Fitting a nanobody to a DUF370 protein

How can a binder cover oily side chains when charged ones lie all around them? This site, on a DUF370 domain-containing protein from Clostridia, mixes leucines, an isoleucine and a proline with arginines and acidic residues. Burying nonpolar surface is generally favorable, but burying a charge without a partner is costly.

Target sequence: MYLHIGRDMIVPQEEIVAIIDIDLSRKSDLTREFLQVAEVEGALQAVAKDEEPKSCIITTSKVYLSSISSATLLKRAESGKLNLF

Starting nanobody: DVQLVESGGGLVQPGGSLRLSCAASGRSVATSVMGWFRQAPGKAREFVVAINVLGETYDAVSLEGRFTISRDNAKNTVYLQINSLRPEDTAVYYCASSDGFFLDDYSNEGNYDYWGQGTLVTVSS

All structures and binding effects here come from computer prediction, not laboratory measurement. Residues are numbered sequentially along each chain, without an antibody numbering scheme. Mutations are always in the binder, and each variant is made from, and compared with, the best design so far.

1. Does Leu54→Ile, in CDR2, weaken or strengthen predicted binding? Neither; it holds about steady, and Leu54 stays. Leucine rests against the target's Ile22, Ser25 and Leu35, and its backbone hydrogen-bonds to the target's Arg26. Isoleucine gives up that bond and the Leu35 contact but leans against Arg26. These equally sized, oily side chains seem to serve similarly here.

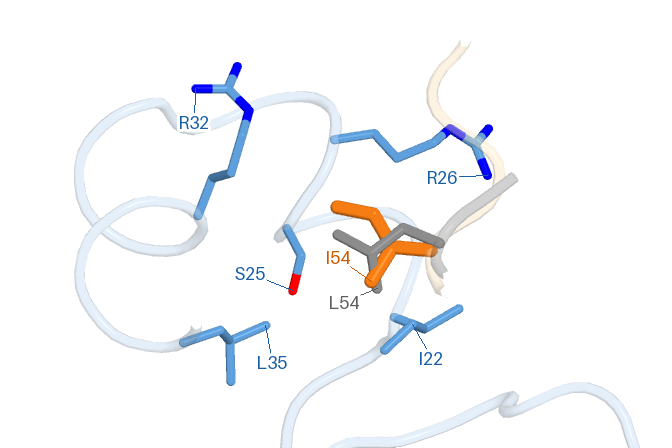
Leu54→Ile near the target's Ile22, Ser25, Arg26 and Leu35, with the old side chain gray, the new one orange and target residues blue. Here and below, any dashes link polar atoms that lie close in one sampled model; the description keeps to bonds found in a majority of the models.

2. With Leu54→Tyr, Gly55→Lys and Tyr58→His, all in CDR2, is the binder predicted to become less sticky? Yes, far less, and the variant is dropped. No reliable bound arrangement emerges. Gly55 and Tyr58 only graze the target's Arg26 and Arg32, respectively, whereas Leu54 sits in a nonpolar patch. Tyrosine may be too bulky there, though any of the mutations could contribute.

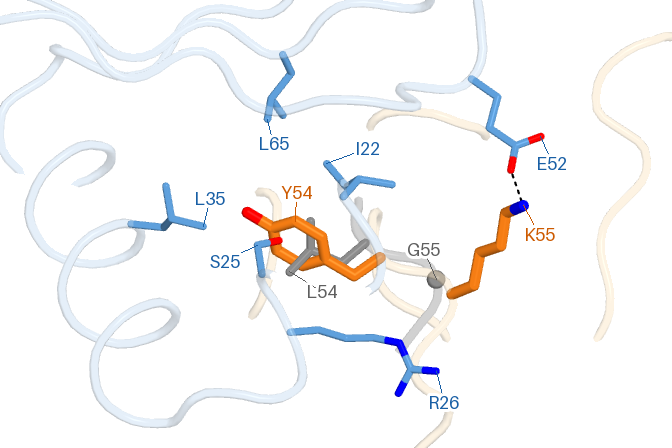
Leu54→Tyr and Gly55→Lys near the target's Ile22, Arg26, Leu35 and Glu52.

3. Which is predicted to bind more tightly, the variant with Ser28→Arg, Glu56→Asp and Phe102→Arg, or the best design so far? The existing design, by a wide margin; the variant cannot be placed with confidence. Ser28, in CDR1, hydrogen-bonds to the backbone of the target's Lys49, and Glu56 forms a salt bridge with its Arg32. Phe102, in CDR3, covers its Leu35 and Gln36. Shortening the acid or putting a charge against leucine could each be costly.

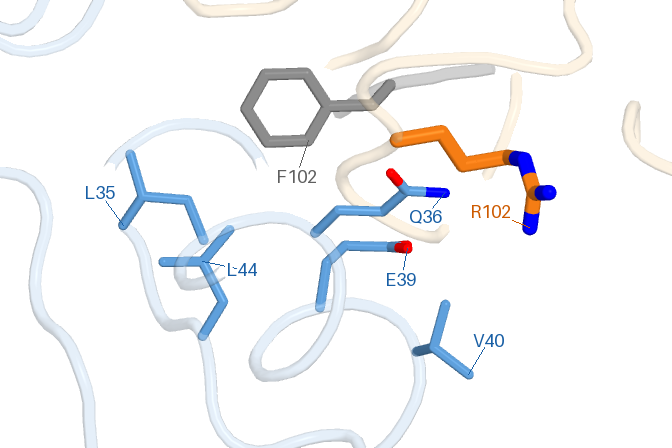
Phe102→Arg near the target's Leu35, Gln36 and Glu39.

4. Do Gly55→Arg, Gly100→Lys and Phe102→Leu hurt predicted binding? No, they help, and all are carried forward. Arg55 makes a salt bridge with the target's Glu52, and Lys100 lies along its Glu39, which glycine merely brushed. Leu102 keeps phenylalanine's contacts with the target's Leu35 and Gln36 and its backbone hydrogen bond to Glu39. The binder's Leu103 also gains a backbone bond to Gln36. Positive side chains plausibly suit these acidic spots, but no single mutation can take the credit.

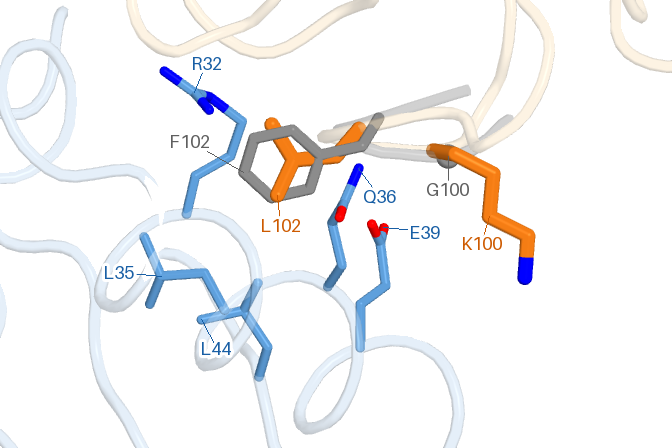
Phe102→Leu and Gly100→Lys near the target's Leu35, Gln36 and Glu39.

5. Is the variant with Ala30→Val, Leu102→Pro and Glu109→Gln a predicted improvement? No, it is a large step backward, with no dependable docking, and it is discarded. Ala30 touches the target's Glu52, while Glu109 has no lasting contact. Proline is the natural suspect: it restricts the backbone and lacks an amide hydrogen, which could undo the bond from binder position 102 to the target's Glu39.

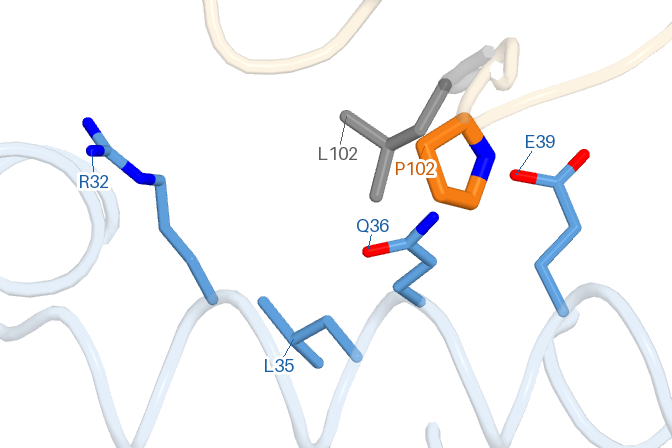
Leu102→Pro near the target's Leu35, Gln36 and Glu39.

6. Should we expect Ser28→Thr, Tyr58→His and Leu103→Val to boost binding? No, expect a decline, so none is kept. Thr28 retains serine's contact with the target's Asp50 and adds a hydrogen bond to the backbone of its Lys49. Val103 preserves the backbone bond to the target's Gln36, and His58 loses only a faint brush with its Arg32. These contacts do not explain the decline.

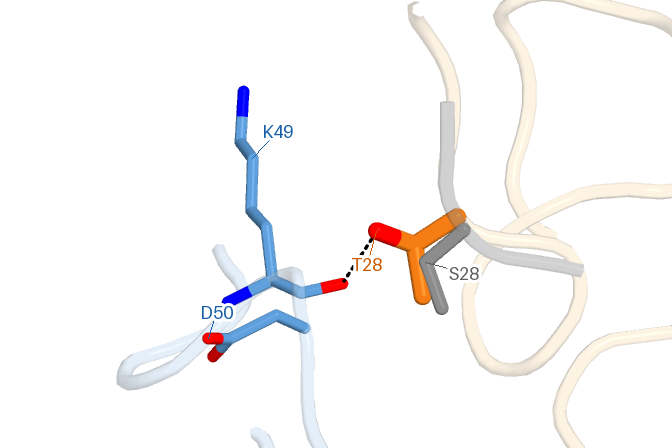
Ser28→Thr beside the target's Lys49 and Asp50.

7. Do Ala30→Asn, Thr31→Arg and Phe101→His weaken or strengthen predicted binding? They weaken it greatly, leaving the complex uncertain, and are rejected. Ala30 and Thr31 meet the target's loop from Lys49 to Pro53, where Thr31 hydrogen-bonds to the backbone. Phe101 spreads over the target's Glu39, Leu44, Gln45, Ala46 and Leu65. Polar histidine may suit that largely oily patch poorly, and the larger CDR1 residues may crowd the loop.

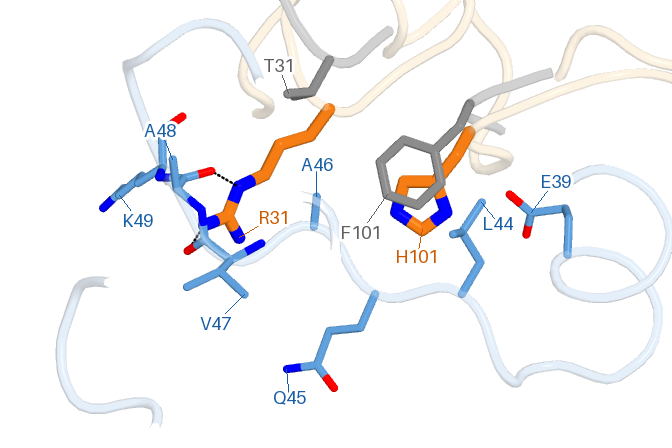
Phe101→His and Thr31→Arg near the target's Glu39, Leu44, Ala46 and Lys49.

8. With Glu56→Tyr alone, is the binder predicted to become less sticky? Yes, much less, so Glu56 stays. Tyrosine still lies against the target's Arg26 and Arg32 and adds a hydrogen bond to the backbone of its Ser25, but the salt bridge to Arg32 is gone. The binder's Leu54 also loses its contact and backbone bond with Arg26, and its Thr31 leaves the target's Pro53. In this setting, the ring seems to unsettle other contacts.

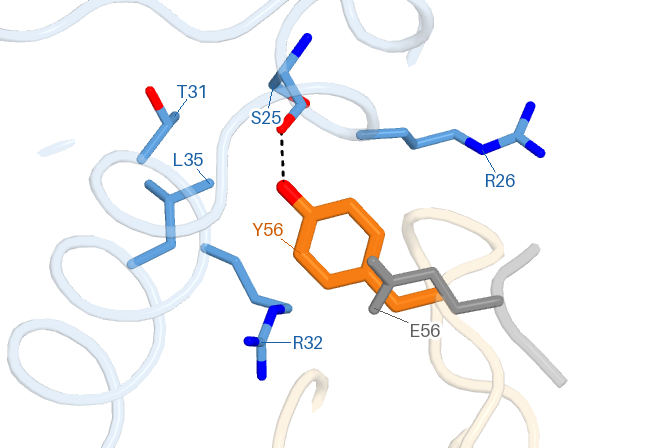
Glu56→Tyr near the target's Ser25, Arg26 and Arg32.

9. Compare the variant carrying Ala30→Val, Thr31→Ser and Leu54→Ile with the best design so far: which has the tighter predicted binding? The variant, which takes over. Val30 reaches the target's Glu51 as well as Glu52, while Ser31 keeps the bond to its Lys49 backbone but leaves its Pro53. Ile54 touches the target's Ile22, Arg26 and Leu35 without leucine's backbone bond. The binder's Arg55 gains a salt bridge to the target's Asp23, though it also nears the like-charged Arg26. Since Leu54→Ile alone was neutral earlier, the gain may come from CDR1 or from the combination.

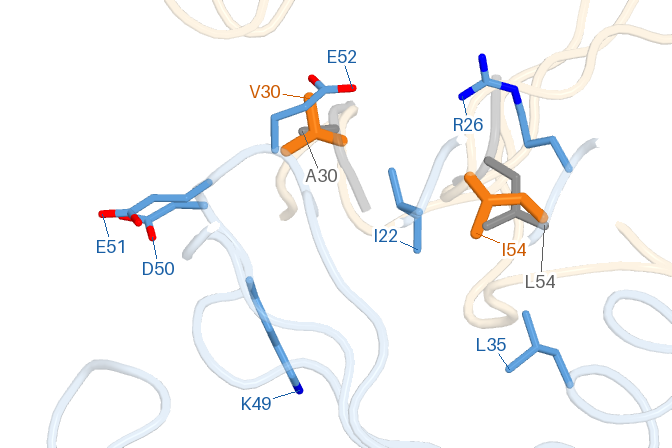
Leu54→Ile and Ala30→Val near the target's Ile22, Arg26, Leu35, Glu51 and Glu52.

10. Do Val30→Leu, Phe101→Tyr and Leu102→Thr hurt predicted binding? Yes, badly, and they are set aside. Leu30 touches the same target residues as valine. Tyr101 adds a hydrogen bond to the backbone of the target's Ala46 but loses its Leu65. Thr102 hardly reaches the target's Leu35, Gln36 or Glu39, and the backbone bond to Glu39 disappears. The lost nonpolar contacts plausibly outweigh the new bond.

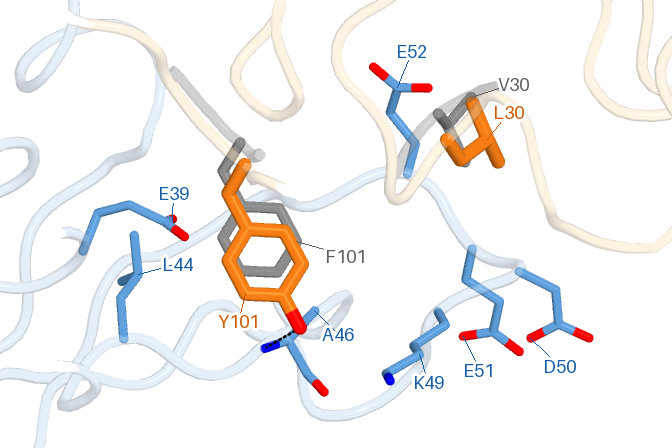
Phe101→Tyr and Val30→Leu near the target's Leu44, Ala46, Glu51 and Glu52.

11. Is the variant with Asp99→Pro, Lys100→Val and Leu102→Pro a predicted improvement? No, it falls far behind and yields no trustworthy complex. Asp99 has no steady target contact, but Lys100 and Leu102 both engage the target's Glu39. Valine removes a positive charge beside that acid, and the prolines may reshape CDR3. The best design so far stands.

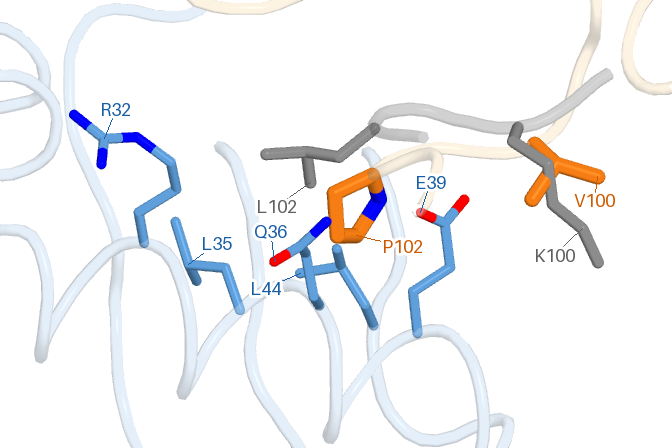
Leu102→Pro and Lys100→Val, overlaid on the earlier design's pose, near the target's Leu35, Gln36 and Glu39.

12. Should we expect a boost in binding from Lys100→Ile, Leu103→Arg and Asp104→Glu? No, expect a steep decline; these are dropped too. Ile100 scarcely meets the target's Glu39. The backbone bond at binder position 103 moves from the target's Gln36 to Glu39, and Glu104 loses aspartate's light touch on Gln36. Farther away, the binder's framework Arg71 loses its salt bridge to the target's Glu52, suggesting that the whole nanobody shifts.

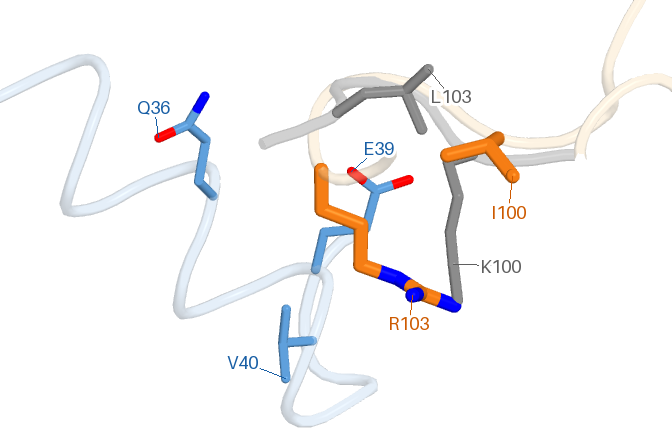
Leu103→Arg and Lys100→Ile near the target's Gln36 and Glu39.

13. Does Glu56→Tyr, now alongside Val30, Ser31 and Ile54, weaken or strengthen predicted binding? It strengthens it, and Tyr56 is kept. The ring lies against the target's Arg26 and Arg32, with a hydrogen bond to Arg32 replacing the salt bridge. The binder's Ile54 also reaches Arg32, although the bridge to the target's Asp23 and the backbone bond to its Gln36 go. Why the reversal from variant 8? Aromatic rings often pair well with arginine, and perhaps Ile54, having no backbone bond to Arg26 to lose, accommodates this one better. The CDR1 changes could also matter.

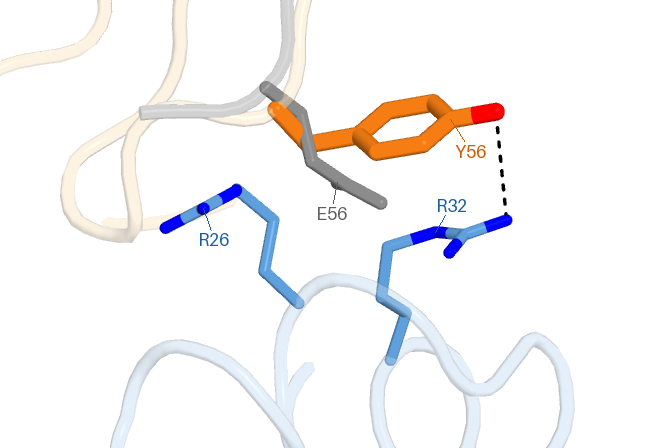
Glu56→Tyr beside the target's Arg26 and Arg32.

14. With Val53→Asn, in CDR2, is the binder predicted to become less sticky? Yes, sharply so, and valine stays. No convincing bound position is found. Val53 rests against the ring of the target's Pro53, which offers little to a polar amide, so the loss of a snug nonpolar fit is a likely cause.

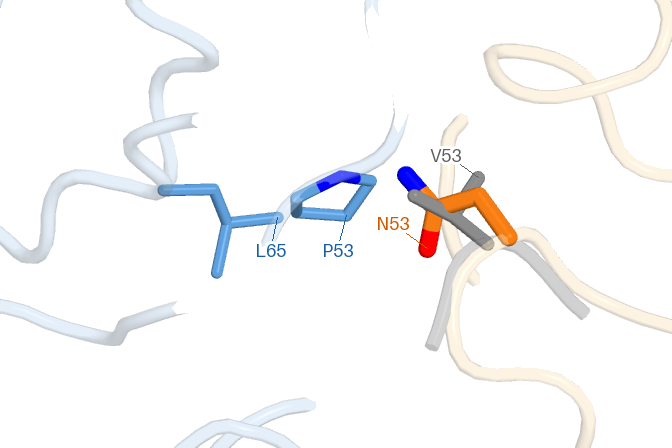
Val53→Asn near the target's Pro53 and Leu65.

15. Which is predicted to bind more tightly, the Val53→Pro variant or the best design so far? The existing design, by far; the variant's placement is unresolved. Proline is nonpolar too, so oiliness alone seems insufficient opposite the target's Pro53. Valine's branched shape, or the backbone conformation it allows, probably matters as well.

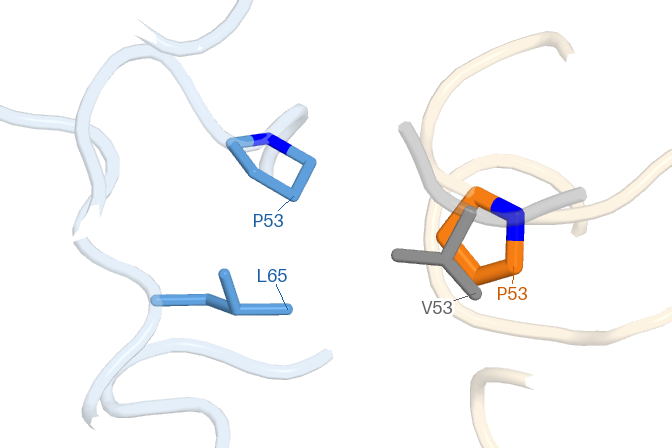
Val53→Pro near the target's Pro53 and Leu65.

16. Do Val53→Arg, Arg55→Phe and Phe101→Ile hurt predicted binding? Yes, severely, with no credible complex, and they are rejected. They put a long, charged residue opposite the target's Pro53, remove a salt bridge to its Glu52, and take away the ring covering its Leu44 and Ala46. Each is a plausible cost, and their shares cannot be separated.

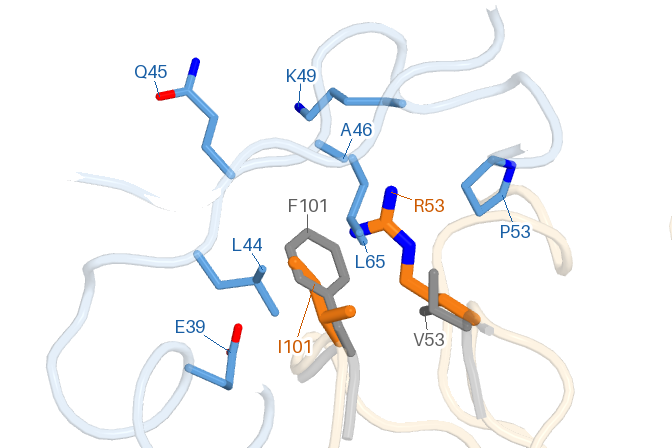
Phe101→Ile and Val53→Arg near the target's Leu44, Ala46, Pro53 and Leu65.

The best design overall is variant 13, which carries Ala30→Val, Thr31→Ser, Leu54→Ile, Gly55→Arg, Glu56→Tyr, Gly100→Lys and Phe102→Leu. Its interface is confidently modelled, and its predicted binding is far better than the starting nanobody's.

Final sequence: DVQLVESGGGLVQPGGSLRLSCAASGRSVVSSVMGWFRQAPGKAREFVVAINVIRYTYDAVSLEGRFTISRDNAKNTVYLQINSLRPEDTAVYYCASSDKFLLDDYSNEGNYDYWGQGTLVTVSS

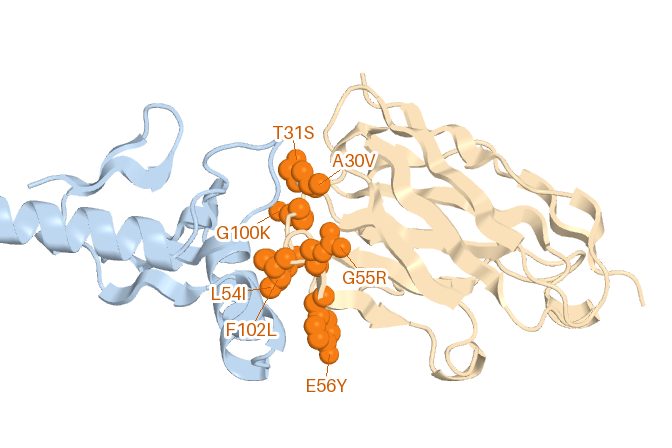
The whole final complex, with the target pale blue, the binder pale orange and side chains that differ from the start as orange spheres.

So what does this target want? The predictions favor a nonpolar core on the binder: Val53 against the target's Pro53, isoleucine or leucine at 54 against its Ile22 and Leu35, Phe101 over its Leu44 and Ala46, and leucine or phenylalanine at 102 beside its Leu35 and Gln36. Binder positions 101 and 102 also hold the target's Glu39 through backbone hydrogen bonds.

Around that core, they favor the binder's Arg55 and Arg71 facing the target's Glu52, Lys100 beside its Glu39, and compact residues at 28, 30 and 31 along its Lys49 loop. Tyr56 suits the target's Arg26 and Arg32, but is favored only in the design with Val30, Ser31 and Ile54.

The predictions argue against asparagine or proline at binder position 53. Less directly, since other mutations came along, they discourage replacing Phe101, putting tyrosine at 54, or putting proline or polar residues at 102. An added hydrogen bond alone is no promise of better predicted binding.